# Designing a minibinder against gluconate 5-dehydrogenase

The target is a bacterial gluconate 5-dehydrogenase, and the binder is a small protein of 79 residues.

Target sequence: MKARGWGRIVNIASLQSYRAFANSAPYGAGKGGVVQLTRAIAQEWGRHGITCNAIGPGFFPTALTASVFADEALAGRHAEQTCLGRNGRLEDIDGLAVFLASDASGYISGQTIMIDGGYTAR

Starting design: SNFRKKGIIGVDQAMIDRLISAIASGELTEELEEEFIEEIAAQQVALIDDDEHEEEYYQEMKKTVRRYIKRLKEQILNQ

Predicted structure:
Amino acid sequence: MKARGWGRIVNIASLQSYRAFANSAPYGAGKGGVVQLTRAIAQEWGRHGITCNAIGPGFFPTALTASVFADEALAGRHAEQTCLGRNGRLEDIDGLAVFLASDASGYISGQTIMIDGGYTAR
Amino acid sequence: SNFRKKGIIGVDQAMIDRLISAIASGELTEELEEEFIEEIAAQQVALIDDDEHEEEYYQEMKKTVRRYIKRLKEQILNQ
């Protein structure tokens, strides 16, 4: 047969999605959404040479968070909840996204990788 | 500055939240469900670098997404 297809699927989870999945019982309580989809695709599509992972960003300056970042006190409170003592910058994600889209990540599949300054470790 | 605009990122939680909301409210008609299936499957397959199998993979991905939605319904509505 000819070579298998190649693919690197990267989805975007949320902090809430990750915590809902991590706290779920084995059945019936999973509310992970994107985390569940990511795992389902990884399970079925691995045989095609395709990996599927999700990035779970912490608090980053986006259009949706602009009002929070404009409020220095509120942004500071979010930063204090991280292990690194700061909120995310968009360049913090670039390396992870490129890595997950590359051949270098070929044995990583079904995972949600939090890039959150250690927020979810606390 | 959205990673989707770079062609690297597939589905995000916002789309899935809309699907979950439609299930929970009883508003997920068969037509709306098929629209979600088609859109999610297309977004996932767009990230697979295999032009020879694109249509075949799209049809197979719709089956994967349909099973995923069935499981979501069970978790949300019937446990």

All structures and binding outcomes here are computational estimates, and none has been measured.

The starting binder lays its opening loop along a target strand, pairing backbones with the target's Val10 and Ile12. Its first helix sits by the target's Gly33 and Val34, and its second covers the target's Ile9 and Ile41. Its third follows a target helix from Gln36 to His48. Each round alters the incumbent, meaning the best design so far, and every substitution is in the binder.

## Round 1

Problem: Would the binder bind better or worse after Leu47 to Ile and Gln75 to His?

Solution: Worse, by prediction, so the starting design stays. In the second helix, Ile47 still rests on the target's Ile9. In the third, His75 gives up a hydrogen bond to the target's Gln36 and meets its Tyr27 instead. Either substitution could be responsible.

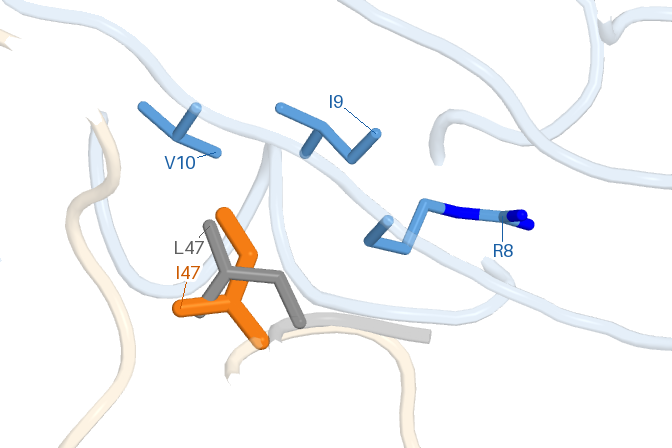
Leu47 to Ile, with the old side chain gray, the new one orange and the target's Arg8, Ile9 and Val10 blue. The close-ups each come from a single predicted structure, whose polar contacts are dashed; a bond that most other predictions lack is treated as absent in the text.

## Round 2

Problem: Do Glu30 to Pro and Gln75 to Glu reduce the binder's hold on the target?

Solution: No, the predicted hold is about the same, and neither is kept. Position 30, in the second helix, makes no steady target contact before or after. Glu75 loses the hydrogen bond to the target's Gln36 and only grazes the surface, yet the pair shows no clear cost.

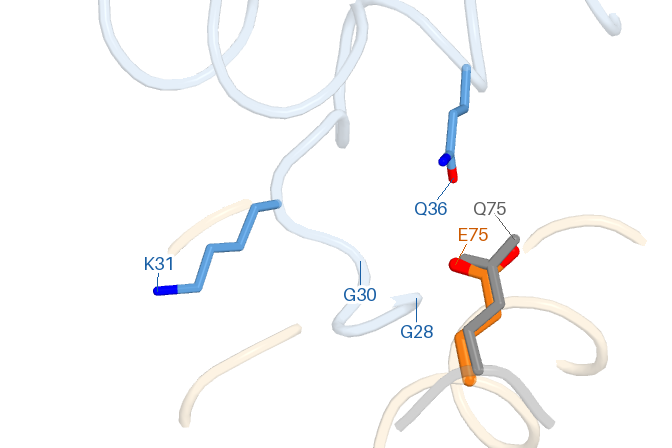
Gln75 to Glu, beside the target's Gly30, Lys31 and Gln36.

## Round 3

Problem: What would you expect from Gln13 to Val together with Ile20 to Met?

Solution: Expect stronger binding, and this design becomes the incumbent. Both positions lie in the first helix. Val13 keeps the backbone bond to the target's Ile12, gives up hydrogen bonds to its Ser17 and Val34, and packs against its Ser14 and Val34. Met20 lies across the target's Gly30 and Gly33, where isoleucine hardly reached. Glycines leave backbone exposed for a long, flexible side chain to cover, though neither substitution can be credited alone.

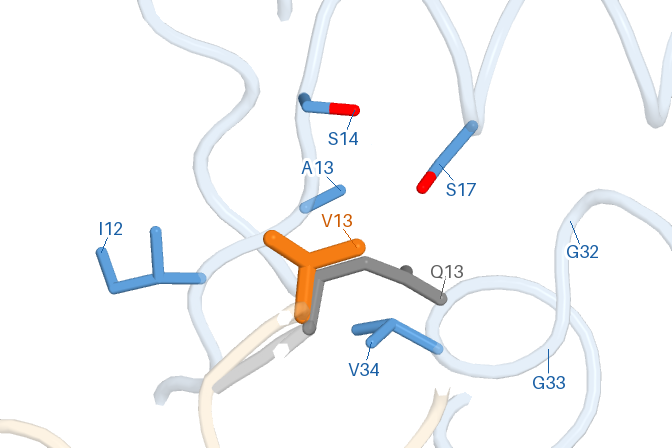
Gln13 to Val, among the target's Ile12, Ser14, Ser17 and Val34.

## Round 4

Problem: Would binding be better or worse after Gln75 to Glu alone?

Solution: Worse, the prediction says, so Gln75 stays. The hydrogen bond to the target's Gln36 disappears again, perhaps because glutamate cannot donate one as glutamine can. The contacts do not explain why the same loss is tolerated in round 2, with Pro30 and an earlier incumbent.

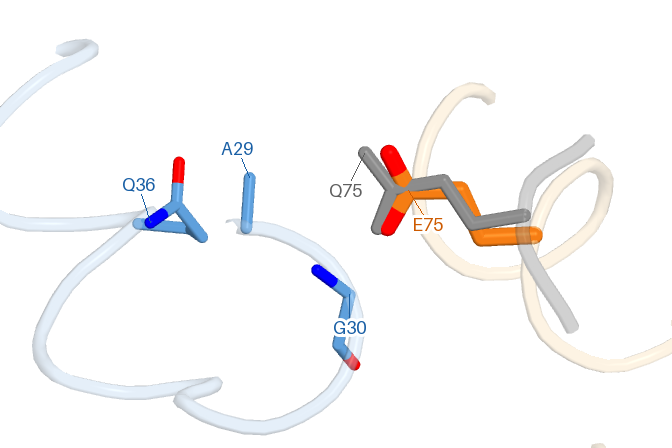
Gln75 to Glu, near the target's Ala29, Gly30 and Gln36.

## Round 5

Problem: Do Tyr57 to Leu and Arg67 to Lys loosen the binder's hold?

Solution: Yes, the modelled hold is reduced, and both third-helix substitutions are dropped. Lys67 preserves the salt bridge to the target's Glu44. Leu57 touches the target's Trp45 but no longer its His48. The binder also shifts, and its Glu60 loses a hydrogen bond to that histidine. Losing the broad aromatic ring is a plausible cause, but it is not isolated.

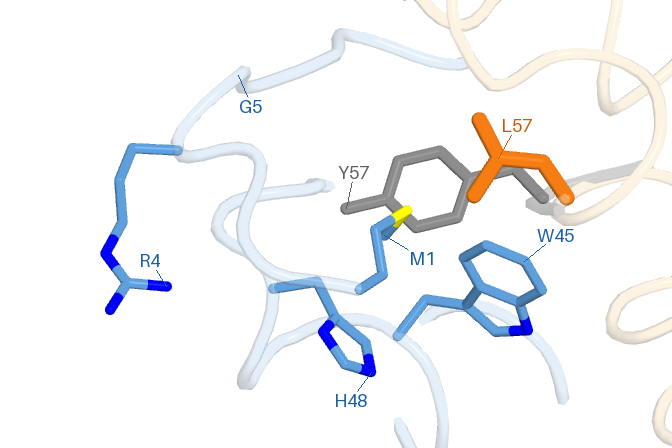
Tyr57 to Leu, beside the target's Trp45 and His48.

## Round 6

Problem: What would you expect if Arg4 to Trp were applied?

Solution: Expect roughly unchanged binding, so the incumbent stands. Arg4, in the opening loop, has no steady partner, whereas tryptophan reaches the target's Ile93 and Asp94. Added contact need not bring a predicted gain.

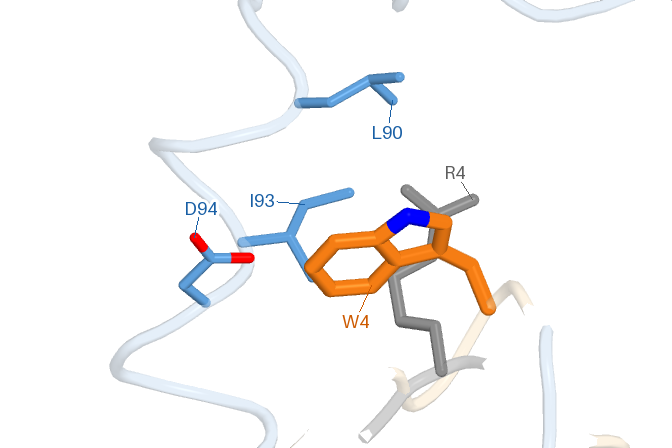
Arg4 to Trp, near the target's Leu90, Ile93 and Asp94.

## Round 7

Problem: Would the binder fare better or worse after Met61 to Tyr?

Solution: Far worse in predicted binding, so Met61 stays. From the third helix, methionine nestles against the target's Ile41 and Trp45. With tyrosine, the binder cannot be placed reliably, so its new contacts are unknown. A rigid ring may not fit where a flexible chain does.

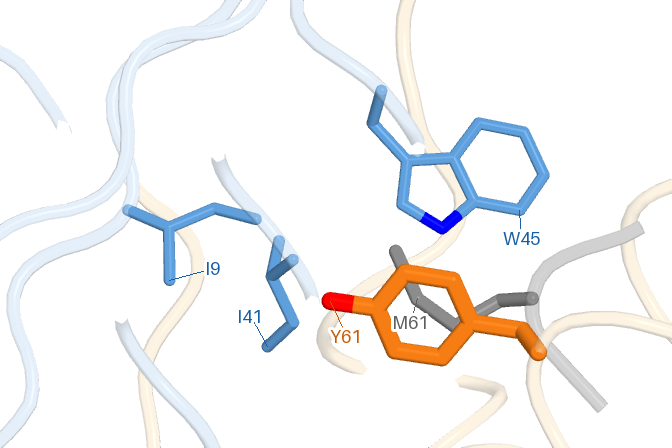
Met61 to Tyr, with the target's Ile9, Ile41 and Trp45.

## Round 8

Problem: Do Glu60 to Leu and Ile76 to Gln weaken the hold on the target?

Solution: No, the computed hold is essentially unaffected, and neither third-helix substitution is adopted. Leu60 stays against the target's Trp45 but loses the hydrogen bond to its His48. Position 76 loses only a faint touch on the target's Gly30. Leucine's nonpolar contact with tryptophan may offset the missing bond.

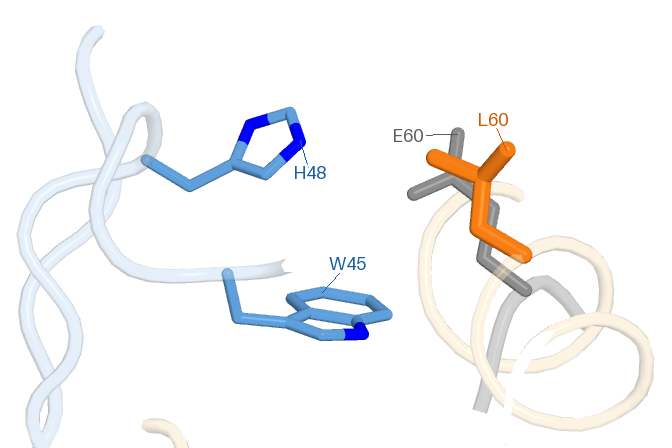
Glu60 to Leu, beside the target's Trp45 and His48.

## Round 9

Problem: What would you expect from Glu60 to Gln?

Solution: Expect weaker binding, so Glu60 remains. Glutamine keeps contact with the target's Trp45 and loses the bond to its His48. New hydrogen bonds from the binder's Asp50 and Tyr57 do not rescue it. Leucine loses the same bond in round 8 without clear harm, so that loss alone does not explain the result.

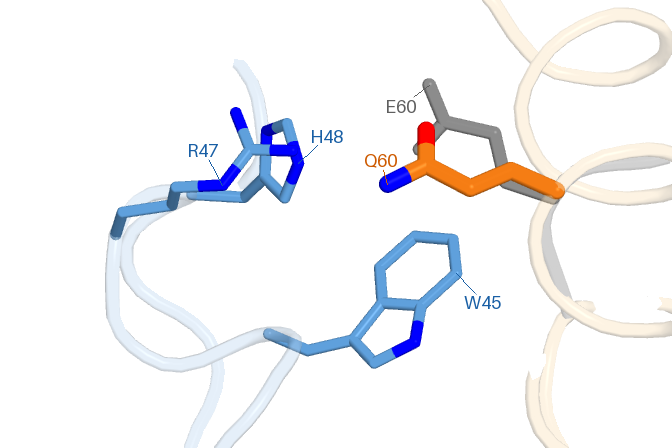
Glu60 to Gln, with the target's Trp45, Arg47 and His48.

## Round 10

Problem: Would binding be better or worse after Phe3 to Trp and Met61 to Ile?

Solution: Much worse, as modelled, and both are discarded. In the incumbent's opening loop, Phe3 has no steady contact, while Trp3 reaches the target's Ile93, Asp94, Ala97 and Val98. Ile61, however, loses the target's Ile41, as does the binder's Gln44. Looser central packing probably outweighs the added contact at the edge, though the effects are not separated.

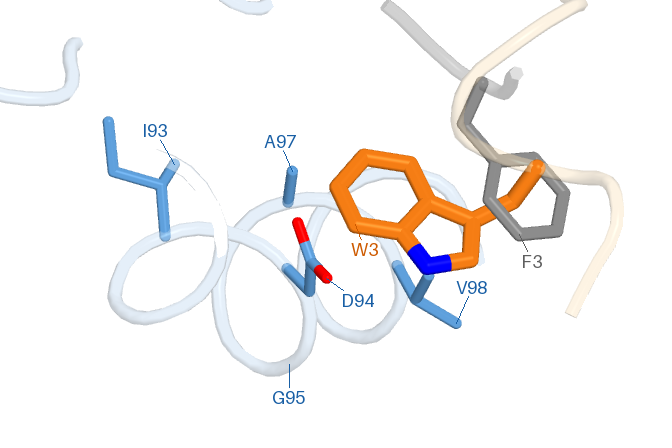
Phe3 to Trp, by the target's Ile93, Asp94, Ala97 and Val98.

## Round 11

Problem: Do Leu47 to Ile and Thr64 to Lys reduce the binder's hold?

Solution: Yes, the predicted hold falls sharply, and the incumbent stays. Leu47 rests on the target's Ile9, and Thr64, in the third helix, hydrogen-bonds to the target's Glu44 and Trp45. The variant yields no trustworthy arrangement. A long lysine may disrupt the hydroxyl's snug site, but Ile47 also appears in the setback of round 1 and may contribute.

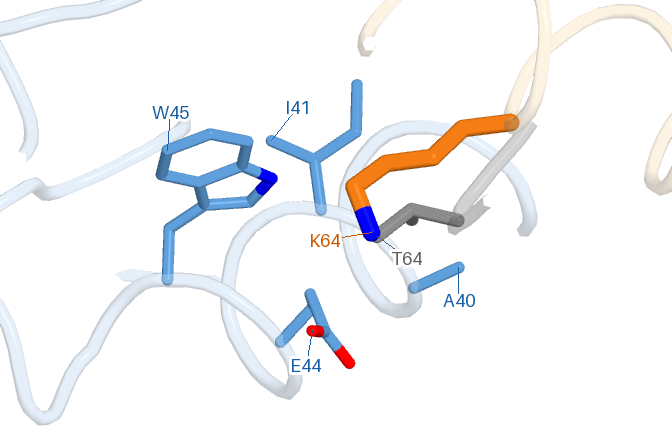
Thr64 to Lys, among the target's Ala40, Ile41, Glu44 and Trp45.

## Round 12

Problem: What would you expect if Leu47 to Gln were applied?

Solution: Expect stronger binding, and Gln47 joins Val13 and Met20 in the new incumbent. Glutamine keeps leucine's contact with the target's Ile9, adds packing against its Val10 and hydrogen-bonds to that valine's backbone. The likely benefit is an amide that satisfies an exposed polar group on the strand without sacrificing packing.

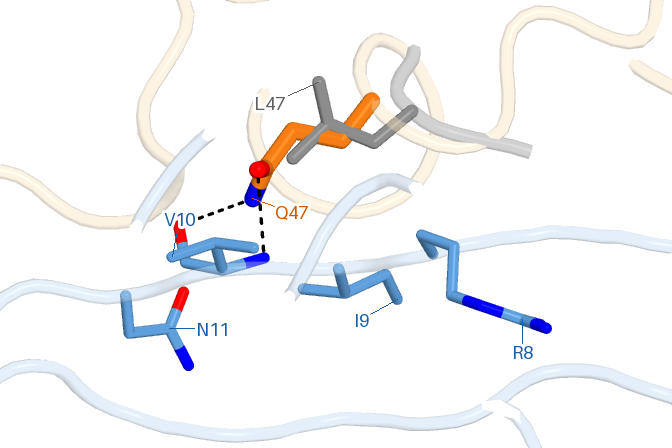
Leu47 to Gln, along the target's Arg8, Ile9, Val10 and Asn11.

## Round 13

Problem: Would the binder bind better or worse after Met61 to Leu?

Solution: Far worse, by prediction, so methionine is retained. Like isoleucine, leucine touches the target's Trp45 but misses its Ile41. Nearby, the binder's Glu60 loses a salt bridge to the target's Arg47. Being nonpolar appears insufficient here, and methionine's slender, unbranched reach would account for all three replacements.

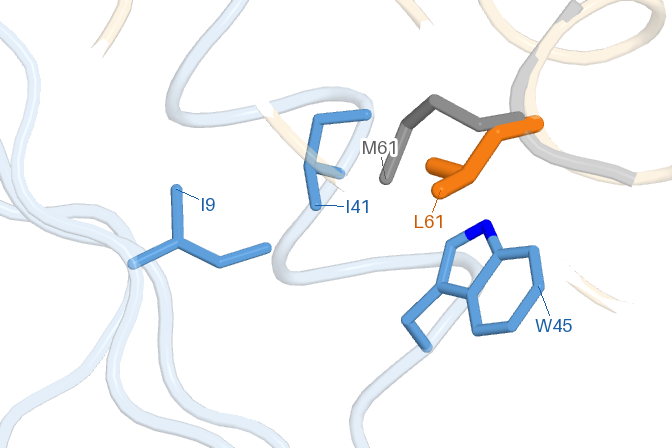
Met61 to Leu, with the target's Ile9, Ile41 and Trp45.

## Round 14

Problem: Do Gln44 to Leu and Thr64 to Val loosen the hold on the target?

Solution: Yes, the modelled hold is greatly reduced, and neither is kept. Gln44, in the second helix, packs against the target's Ile9 and Ile41 and hydrogen-bonds to its Asn11. Thr64 bonds to the target's Glu44 and Trp45. The replacements are similar in size but cannot make those side-chain bonds, which may be why no dependable pose emerges. Their separate effects are unknown.

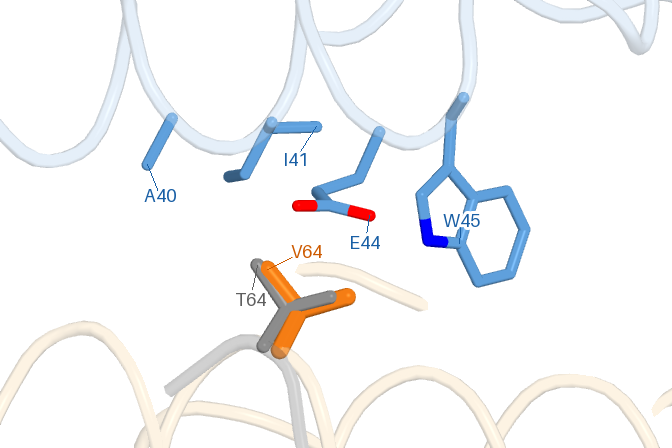
Thr64 to Val, among the target's Ala40, Ile41, Glu44 and Trp45.

## Round 15

Problem: What would you expect from Glu60 to Thr?

Solution: Expect much weaker binding, so Glu60 stays. In this incumbent, glutamate forms a salt bridge with the target's Arg47 and a hydrogen bond with its His48. Threonine keeps only the packing against the target's Trp45, and the binder's Tyr57 also leaves the histidine. Short and uncharged, threonine seems to offer neither glutamate's polar reach nor leucine's nonpolar surface.

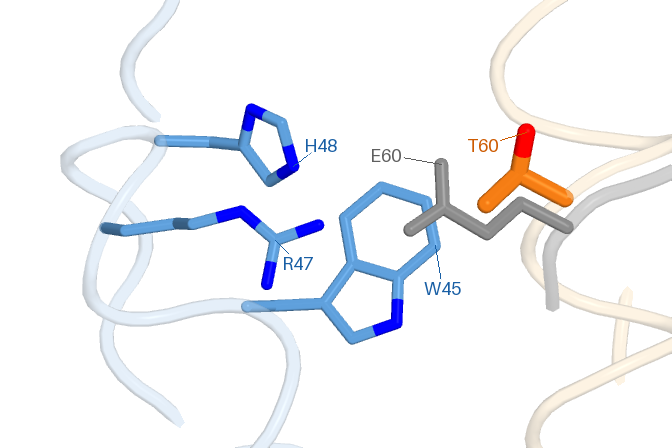
Glu60 to Thr, beside the target's Trp45, Arg47 and His48.

## Round 16

Problem: Would binding be better or worse after Val13 to Gln and Gln47 to Phe?

Solution: Far worse, as computed, and the incumbent stands. Gln13 regains its hydrogen bond to the target's Ser17 but leaves its Ser14. Phe47 loses the packing on the target's Ile9 and Val10, along with the backbone bond, and merely brushes its Trp6, Gly7 and Arg8. The ring probably suits this strand poorly, although the reversal at position 13 may share the blame.

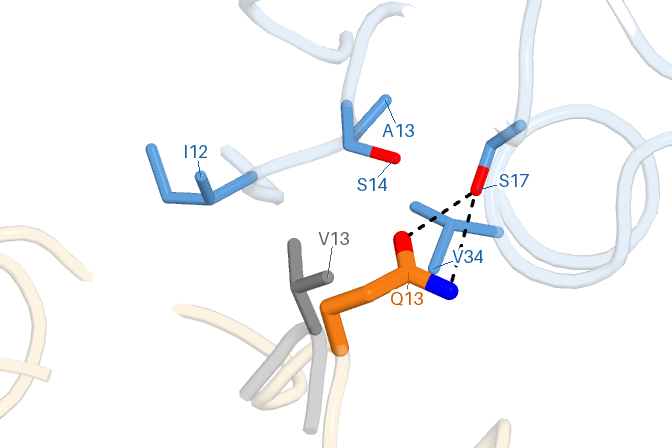
Val13 to Gln, among the target's Ile12, Ser14, Ser17 and Val34.

## The resulting design and what the target wants

The best design comes from round 12. It carries Gln13 to Val, Ile20 to Met and Leu47 to Gln, and is predicted to bind far better than the start.

Final design: SNFRKKGIIGVDVAMIDRLMSAIASGELTEELEEEFIEEIAAQQVAQIDDDEHEEEYYQEMKKTVRRYIKRLKEQILNQ

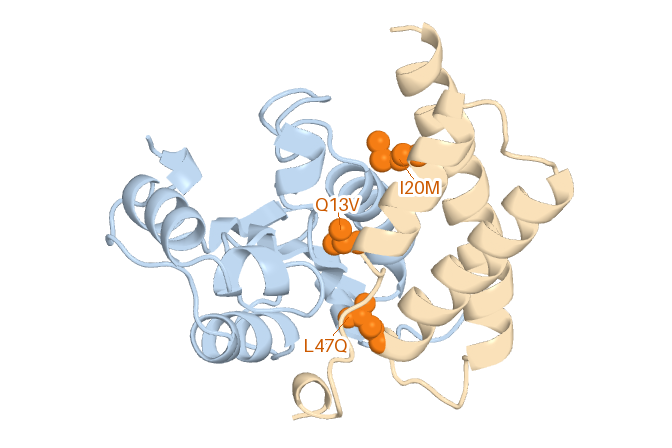
The final complex, with the target pale blue, the binder pale orange and the side chains that differ from the start as orange spheres.

Along the target strand, the predictions favor backbone pairing through the binder's Gly10, supported by glutamines at 44 and 47 that both pack and hydrogen-bond. In the first helix they favor Val13 and Met20 as a pair, although Met20 shows no steady contact in the final complex.

Around the target's Ile41 and Trp45, they favor a flexible methionine at binder position 61 and glutamate at 60. Paired substitutions suggest, less directly, a small hydroxyl side chain at 64 and an aromatic ring at 57. The binder's Arg67, Tyr68 and Gln75 extend the interface along the same target helix.

The predictions disfavor branched or aromatic replacements at 61, glutamine or threonine at 60, and removing the polar groups at 44 and 64 together. Tryptophans near the binder's amino terminus add contact without evident benefit. Overall, this target appears to want close nonpolar packing from side chains that also satisfy the polar groups beside it.